# Side-chain replacements in a minibinder against 2-phospho-L-lactate guanylyltransferase

The target is 2-phospho-L-lactate guanylyltransferase from Acidimicrobiia.

Target sequence: MQETPSAPGHAPSTTAVVVPLRSLRSGKLRLQSRLDEAARAALIADMANTVISAAHELPVFVVHDDEDVAPWAVERGAVPLRGTHPGLNRAVSEGVAHAGASGHTKAIVAHADLPHAQDLRPVADFDGITLVPDRLRDGTNVLCVPTDIAFPFSYGPGSFAVHLDLANETGCPVRVLEDPALAWDVDHPDDLITGQETRA

Starting binder: QKYKGMSAKEFKKVVKQRMKDNPDMFFDQIREELVKELHEDLGPEGKKSTRVYRKMIARIGLAIAQGGSVDDTLSEEDLAKYDKRLQ

Computed backbone of the complex, before any changes:
Amino acid sequence: MQETPSAPGHAPSTTAVVVPLRSLRSGKLRLQSRLDEAARAALIADMANTVISAAHELPVFVVHDDEDVAPWAVERGAVPLRGTHPGLNRAVSEGVAHAGASGHTKAIVAHADLPHAQDLRPVADFDGITLVPDRLRDGTNVLCVPTDIAFPFSYGPGSFAVHLDLANETGCPVRVLEDPALAWDVDHPDDLITGQETRA
Amino acid sequence: QKYKGMSAKEFKKVVKQRMKDNPDMFFDQIREELVKELHEDLGPEGKKSTRVYRKMIARIGLAIAQGGSVDDTLSEEDLAKYDKRLQ
Repeated sequence: MQETPSAPGHAPSTTAVVVPLRSLRSGKLRLQSRLDEAARAALIADMANTVISAAHELPVFVVHDDEDVAPWAVERGAVPLRGTHPGLNRAVSEGVAHAGASGHTKAIVAHADLPHAQDLRPVADFDGITLVPDRLRDGTNVLCVPTDIAFPFSYGPGSFAVHLDLANETGCPVRVLEDPALAWDVDHPDDLITGQETRA
Repeated sequence: QKYKGMSAKEFKKVVKQRMKDNPDMFFDQIREELVKELHEDLGPEGKKSTRVYRKMIARIGLAIAQGGSVDDTLSEEDLAKYDKRLQ
């Protein structure tokens, strides 16, 4: 019996980052009162690039459903994964499963709309599940899980409480990480209070 | 209020029936509809119950993603535990 050798350039990292990014051009419609379509698309791409960059040396899987995302992600050193059907929870689950199949034992799931993200690596520094809530402790901006537990993701309004309950039910140790930079996500015009309002 | 006072076993049946009635929808689409319905129906005062129902939906979604069905998750023990939290 012979083990298949690892391919060059696939040296396994313990941790991978999963970024769901449905599209570069659509989304963030609540910003249309302040940003036109081109400005919204530029902002979406800028925030997603910030989040990818915050992975540093960690491999990044970008799960998407728009063919334009794939070459954009490749240019930024990420691996594009086409989602099999619509849905954020399915996209995240597929990305985490792919990370596990690639030999990673932890997955950091990070939203693409975190403009202040600088470093995702500390999110994996806990031997268990780490949750990073948004500013209101309502949503879940970053979630790190072991890839072998098949975590039942439940994103959407109020996801922090649901995810915390589900995490505790896994039997893994659970940490809530309060990180002001990672807690800042952009969905409403008021979320643009720093630097970005110079365009208006 | 459609969901107020609904037991965990009753809610599991609601999810099964919604899937049966919508065979052409992916489960994630059904999930989005159910979550919206829960929040609209139960409102802020039903937040605890909504959380329980959402956990049930998430576990069903996982079972389906793994090639199973609604019946492959949410044991009688799970349902009893959720019913205590729904009181």

All structures and binding changes described here are computed predictions, not measurements.

## 1. Tyrosine 82 to leucine

Introducing tyrosine 82 to leucine into the binder should make binding much weaker. Tyr82, in helix 4, only grazes the target's Glu169, yet the mutant has no reliable docked position. So slight a contact does not explain the loss; the ring may help support the binder's own fold. The starting design remains the current lead.

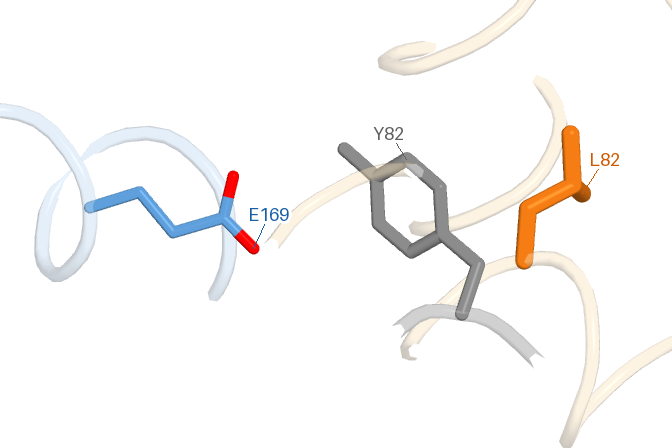
Tyrosine 82 to leucine, overlaid on the earlier design's pose near Glu169, with the old side chain gray, the new one orange and target residues blue. In every panel, a dashed line is a polar contact in that particular model; the text follows the consensus of the predictions, so the two can differ.

## 2. Aspartate 28 to tyrosine, lysine 55 to arginine

For the mutant with aspartate 28 to tyrosine and lysine 55 to arginine, we'd expect binding far weaker than the current lead's. Asp28, in helix 2, rests against the target's Gly87 and hydrogen-bonds to the backbone of its Arg90. Lys55, in helix 3, forms salt bridges with the target's Asp165 and Glu169. The mutant cannot be placed with confidence and is dropped. Arginine preserves a charge, whereas tyrosine puts a bulky ring beside the target's backbone, but this pair alone cannot separate their effects.

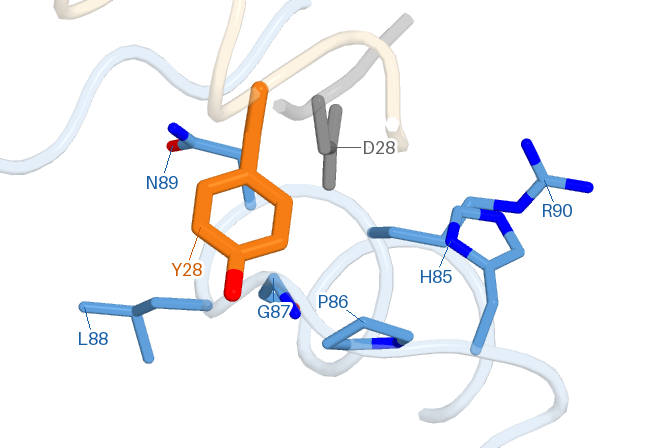
Aspartate 28 to tyrosine, overlaid on the earlier design's pose beside target residues His85 to Arg90.

## 3. Phenylalanine 26 to tyrosine, arginine 51 to lysine, arginine 59 to methionine

With phenylalanine 26 to tyrosine, arginine 51 to lysine and arginine 59 to methionine, the binder is predicted to bind far less avidly. Phe26, in a loop, lies against the target's His85 and Pro86. In helix 3, Arg51 covers the target's Ala161 and Val162, while Arg59 brushes its Pro152. No dependable complex emerges, the loss cannot be assigned to one replacement, and none is kept.

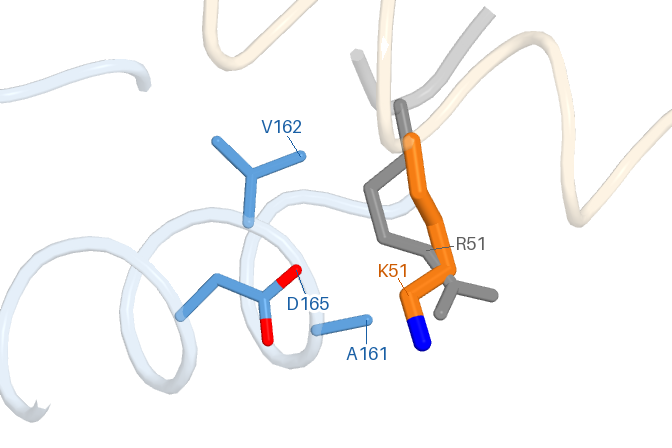
Arginine 51 to lysine, near the target's Ala161, Val162 and Asp165.

## 4. Lysine 55 to arginine

On its own, lysine 55 to arginine should make binding much tighter. Arg55 keeps the lysine's contacts, lying against the target's Asp165 and Leu166 and forming salt bridges with Asp165 and Glu169. Its broad guanidinium group may span the two carboxylates more comfortably.

Elsewhere, the binder's Arg59 settles against Pro152, Ala65 meets Arg90, and Tyr82 hydrogen-bonds to Glu169. In exchange, its Arg51 leaves Val162, Arg54 loses a hydrogen bond to Ser154, and Arg85 loses a salt bridge to Glu169. This mutant becomes the current lead, which also points to Tyr28 as the liability in mutant 2.

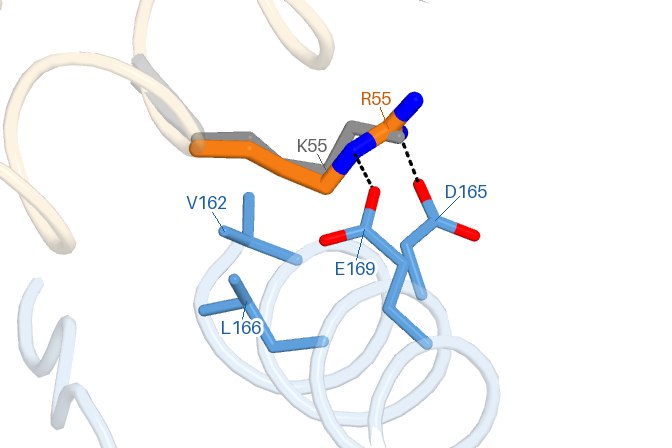
Lysine 55 to arginine, beside the target's Asp165, Leu166 and Glu169.

## 5. Phenylalanine 26 to leucine, alanine 58 to glycine, tyrosine 82 to phenylalanine

For the mutant with phenylalanine 26 to leucine, alanine 58 to glycine and tyrosine 82 to phenylalanine, we'd expect binding far weaker than the current lead's. Each replacement removes something: the ring against the target's His85 and Pro86, the methyl group against its Pro152, and the hydroxyl bonded to its Glu169. Glycine may also loosen helix 3. The mutant finds no convincing pose and is set aside, with the cause unresolved.

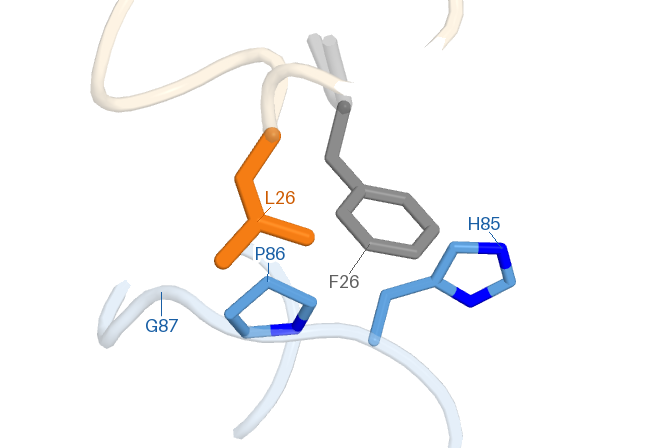
Phenylalanine 26 to leucine, overlaid on the earlier design's pose near the target's His85, Pro86 and Gly87.

## 6. Phenylalanine 26 to histidine

With phenylalanine 26 to histidine, the modelled binder may well hold the target far less avidly. His26 still touches the target's His85 but no longer its Pro86. The binder's Asp28 loses both Gly87 and Arg90, and its Arg59 loses Pro152, although Arg54 regains the bond to Ser154. The larger, less polar phenyl ring probably suits the proline better and steadies the neighboring contacts. Phe26 stays.

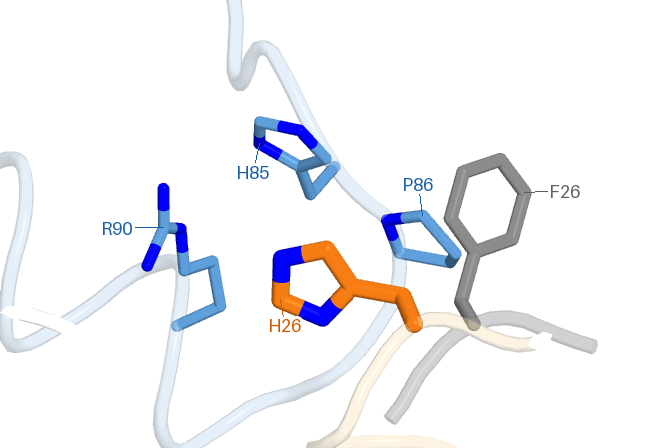
Phenylalanine 26 to histidine, near the target's His85, Pro86 and Arg90.

## 7. Arginine 31 to methionine

Changing arginine 31 to methionine should make binding much weaker. Arg31, in helix 2, lies against the target's Asn89 and hydrogen-bonds to the backbone of its Phe153. The mutant has no trustworthy pose and is discarded. Methionine offers neither a hydrogen-bond donor nor a broad, flat group, and either might matter on this polar patch.

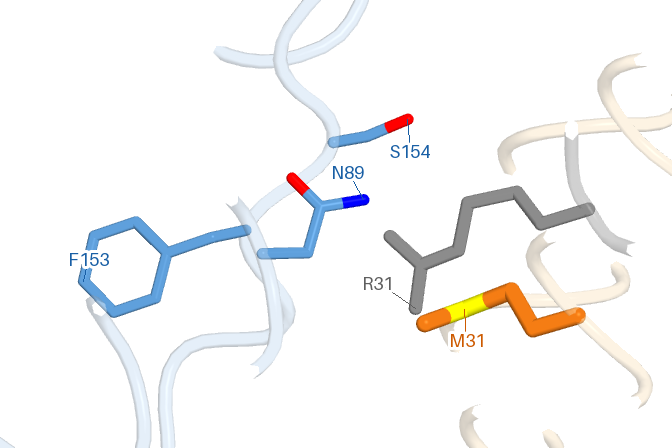
Arginine 31 to methionine, near the target's Asn89, Phe153 and Ser154.

## 8. Aspartate 28 to glutamate, isoleucine 64 to leucine

For the mutant with aspartate 28 to glutamate and isoleucine 64 to leucine, we'd expect binding weaker than the current lead's. Glu28 stays against the target's Gly87 but hydrogen-bonds to Asn89 instead of the Arg90 backbone. In helix 3, Ile64 skims the target's Arg90, whereas Leu64 makes no lasting contact. The longer acid may sit less well here, though either replacement could be responsible. Neither is kept.

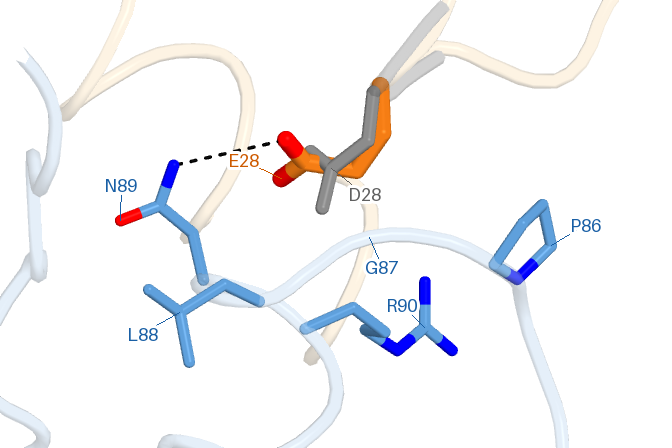
Aspartate 28 to glutamate, near the target's Gly87, Asn89 and Arg90.

## 9. Aspartate 21 to glutamate, arginine 54 to proline, arginine 55 to lysine

With aspartate 21 to glutamate, arginine 54 to proline and arginine 55 to lysine, the binder is expected to bind far less avidly. Asp21, in helix 1, has no steady target contact, but Arg54 hydrogen-bonds to the backbone of the target's Pro157 and rests on its Val162. Proline cannot make that bond and is likely to distort helix 3, while Lys55 reverses an earlier gain. The mutant yields no credible complex, and the current lead stands.

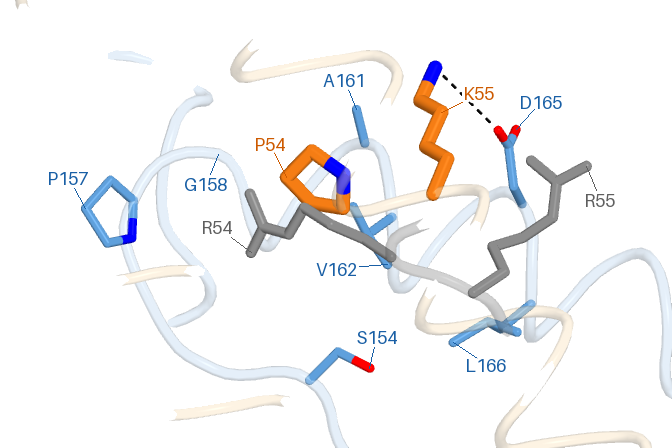
Arginine 55 to lysine and arginine 54 to proline, near the target's Pro157, Val162, Asp165 and Leu166.

## 10. Arginine 54 to asparagine, alanine 58 to valine, leucine 62 to arginine

Combining arginine 54 to asparagine, alanine 58 to valine and leucine 62 to arginine should make binding much weaker. All three lie along helix 3. Asparagine may be too short to reach the target's Pro157, valine may crowd its Pro152, and arginine brings a charge where Leu62 meets its Ala150 and Pro152. With no reliable pose these remain conjectures, and the mutant is dropped.

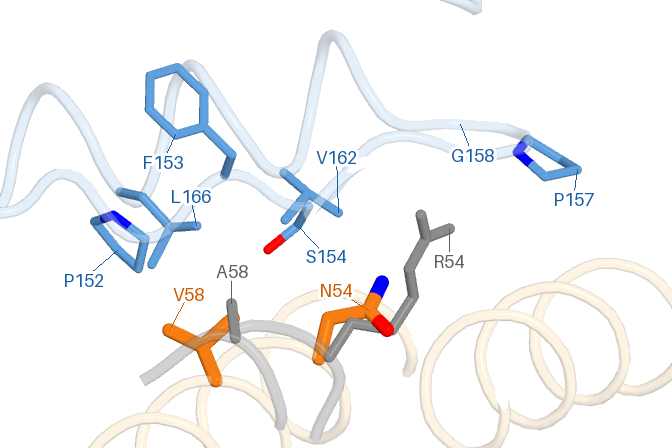
Arginine 54 to asparagine and alanine 58 to valine, near the target's Pro152, Pro157 and Val162.

## 11. Glutamine 29 to aspartate, arginine 55 to leucine

For the mutant with glutamine 29 to aspartate and arginine 55 to leucine, we'd expect binding far stronger than the current lead's. Position 29, in helix 2, makes no steady target contact before or after. Leu55 gives up both salt bridges but lies against the target's Val162 as well as Asp165 and Leu166. The binder's Arg59 leaves Pro152 to pair with Glu169, its Ala58 gains Leu166, and its Arg51 hydrogen-bonds to the Ala161 backbone.

Leucine plausibly covers the nonpolar part of this target helix while a neighbor takes over the charge pairing, although Asp29 may contribute too. Both replacements enter the current lead.

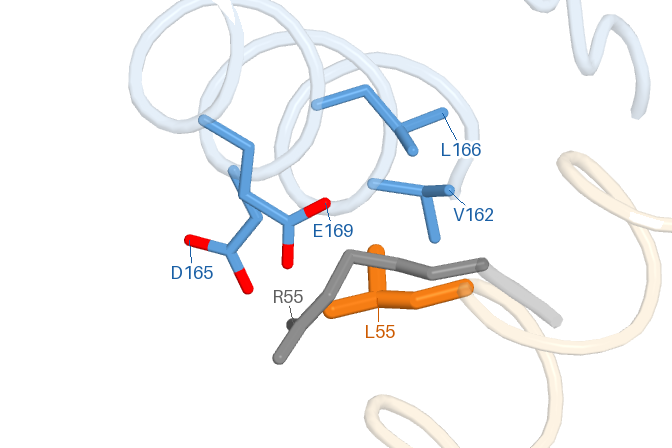
Arginine 55 to leucine, beside the target's Val162, Asp165, Leu166 and Glu169.

## 12. Histidine 39 to glutamate, arginine 54 to methionine, leucine 62 to lysine

With histidine 39 to glutamate, arginine 54 to methionine and leucine 62 to lysine, the modelled binder may well bind far less avidly. Glu39, in helix 2, makes a new contact with the target's Pro157, but Met54 loses the hydrogen bond to that residue and keeps only Val162. Lys62 retains Pro152 and trades Ala150 and Phe151 for a bond to the target's Ile149 backbone. Although the binder's Asp29 gains a bond to His85, its Phe26 loses Pro86 and its Asp28 loses Gly87 and Arg90. The new contacts apparently fail to compensate, and the mutant is set aside.

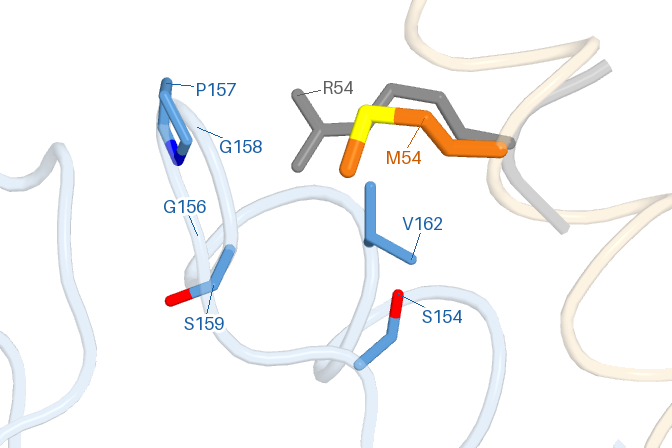
Arginine 54 to methionine, near the target's Ser154, Pro157 and Val162.

## 13. Phenylalanine 26 to tyrosine, arginine 54 to serine, leucine 62 to methionine

Together, phenylalanine 26 to tyrosine, arginine 54 to serine and leucine 62 to methionine should make binding much weaker. Tyr26 hydrogen-bonds to the target's His85 and touches Arg90, but leaves Pro86. Ser54 loses the target's Pro157 and scarcely reaches Val162, while Met62 keeps only Pro152. As in mutant 12, the Pro86 contact and the Arg54 hydrogen bond vanish together, so their importance cannot be separated. The current lead is unchanged.

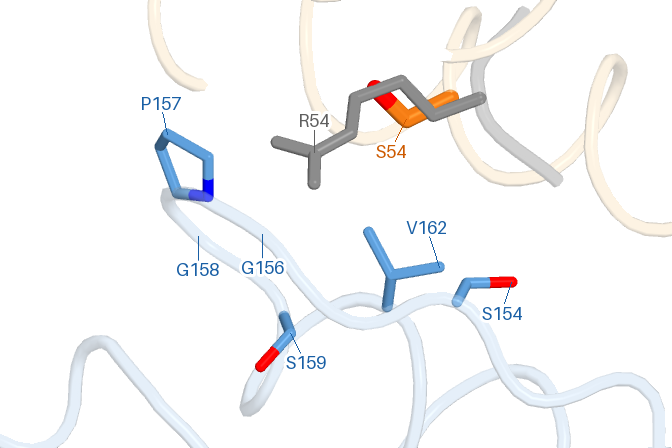
Arginine 54 to serine, near the target's Ser154, Pro157 and Val162.

## 14. Leucine 62 to valine

For the leucine 62 to valine mutant, we'd expect binding on par with the current lead's. Val62 keeps the target's Pro152 but loses Ala150 and Phe151, which suggests that those two contacts add little. Other shifts seem to balance: the binder's Phe26 leaves Pro86, for example, while its Arg54 gains a bond to Ser154. Leu62 is retained.

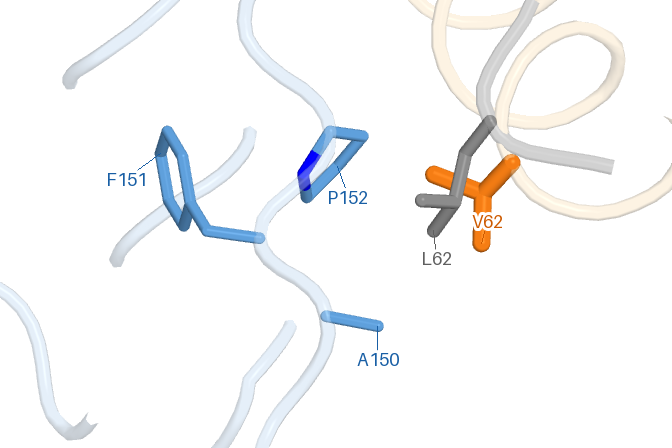
Leucine 62 to valine, beside the target's Ala150, Phe151 and Pro152.

## 15. Arginine 18 to lysine, arginine 31 to tryptophan, leucine 55 to methionine

With arginine 18 to lysine, arginine 31 to tryptophan and leucine 55 to methionine, the binder is predicted to bind more avidly. Position 18, in helix 1, has no steady target contact either way. Trp31 gives up the bond to the target's Phe153 but lies against Asn89 and Ser154; its flat indole may supply the breadth that methionine lacks in mutant 7. Met55 keeps the target's Asp165 and Leu166 and exchanges Val162 for Glu169.

Meanwhile, the binder's Asp28 moves from Gly87 to Pro86 and swaps its backbone bond to Arg90 for a salt bridge. Its Arg51 loses the bond to Ala161 but regains Val162. No single replacement can take the credit, and all three join the current lead.

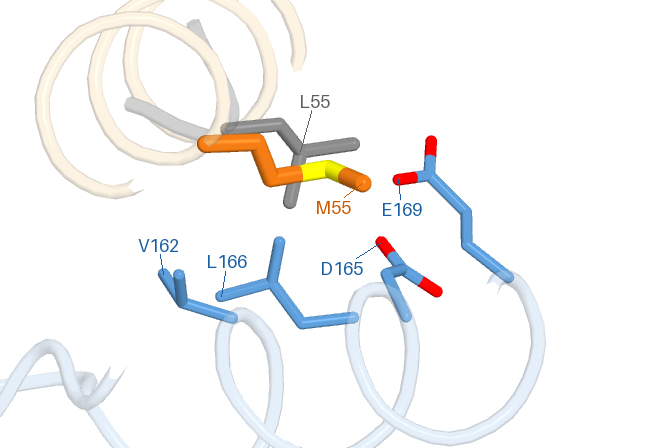
Leucine 55 to methionine, beside the target's Val162, Asp165, Leu166 and Glu169.

## 16. Aspartate 29 to asparagine, alanine 58 to arginine, leucine 62 to histidine

Introducing aspartate 29 to asparagine, alanine 58 to arginine and leucine 62 to histidine should make binding much weaker. In the current lead, Asp29 touches the target's Pro86, while Ala58 and Leu62 both meet its Pro152. The mutant cannot be docked convincingly and is discarded. Arginine in the space of a methyl group is a plausible cause, though it is not tested alone.

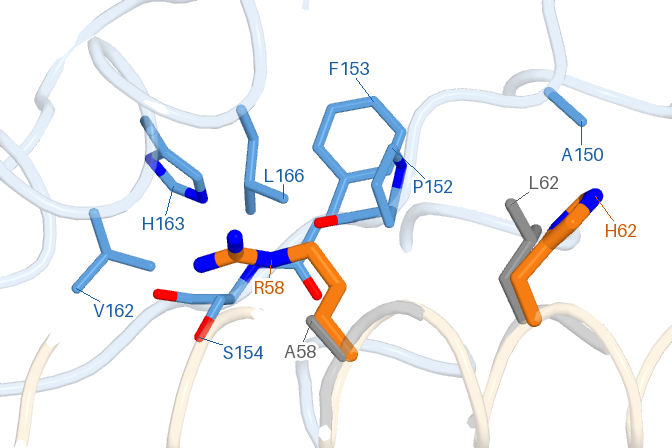
Alanine 58 to arginine and leucine 62 to histidine, overlaid on the earlier design's pose near the target's Ala150, Pro152 and Leu166.

## 17. Leucine 62 to serine

For the leucine 62 to serine mutant, we'd expect binding about equal to the current lead's. Ser62 still touches the target's Pro152 and hydrogen-bonds to the backbone of its Ala150, which the binder's Gln66 now also contacts. As with valine, a smaller side chain seems sufficient here. It brings no clear gain, so Leu62 stays.

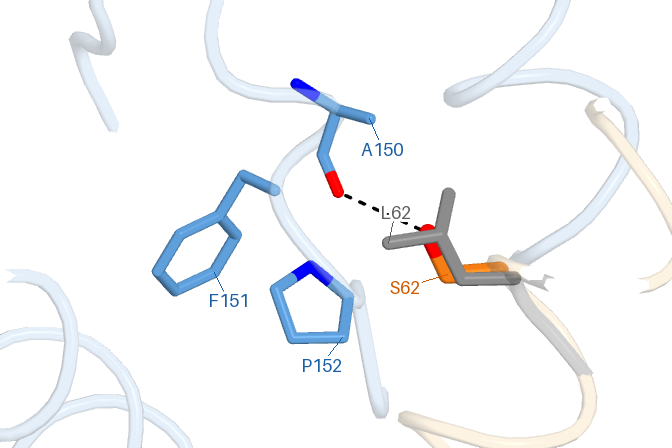
Leucine 62 to serine, beside the target's Ala150, Phe151 and Pro152.

## What the target asks of a binder

The best design is mutant 15, predicted to bind far better than the start, with a confidently modelled interface. It carries Lys18, Asp29, Trp31 and Met55.

Final binder: QKYKGMSAKEFKKVVKQKMKDNPDMFFDDIWEELVKELHEDLGPEGKKSTRVYRMMIARIGLAIAQGGSVDDTLSEEDLAKYDKRLQ

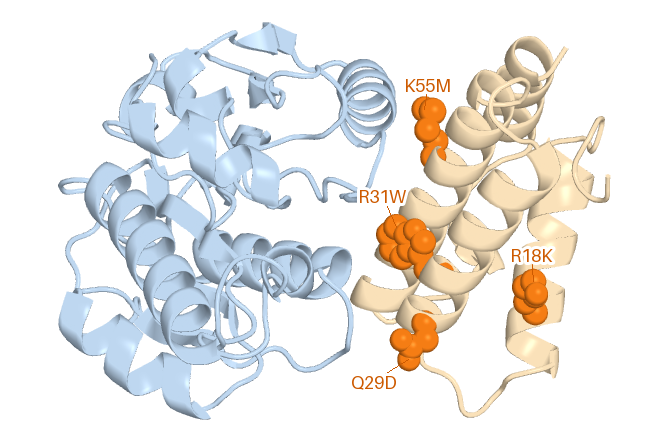
The final complex, with the target pale blue, the binder pale orange and the side chains that differ from the start as orange spheres.

Along the target's stretch from His85 to Arg90, the predictions favor phenylalanine at binder position 26, against His85 and Pro86, and a short acid at 28, beside Arg90. Position 31 appears to need a large side chain with a flat end, arginine or tryptophan, against Asn89.

On the target helix spanning Ala161 to Glu169, they favor nonpolar contact surrounded by charge pairing. At binder position 55, arginine outperforms lysine, and leucine and methionine each appear in further improved mutants. In the final design, the binder's Arg51 and Arg85 pair with Asp165, its Arg59 and Lys81 pair with Glu169, and Tyr82 adds a hydrogen bond there. Between the two regions, the predictions favor keeping Arg54, which reaches the target's Pro157 backbone, and a small Ala58 against Pro152, though both are changed only in combinations. Position 62 accepts leucine, valine or serine.

The clearest replacements to avoid, each predicted to be damaging alone, are histidine at 26, methionine at 31 and leucine at 82. Tyrosine at 28, proline within helix 3 and bulk at 58 are also suspect, on less direct evidence.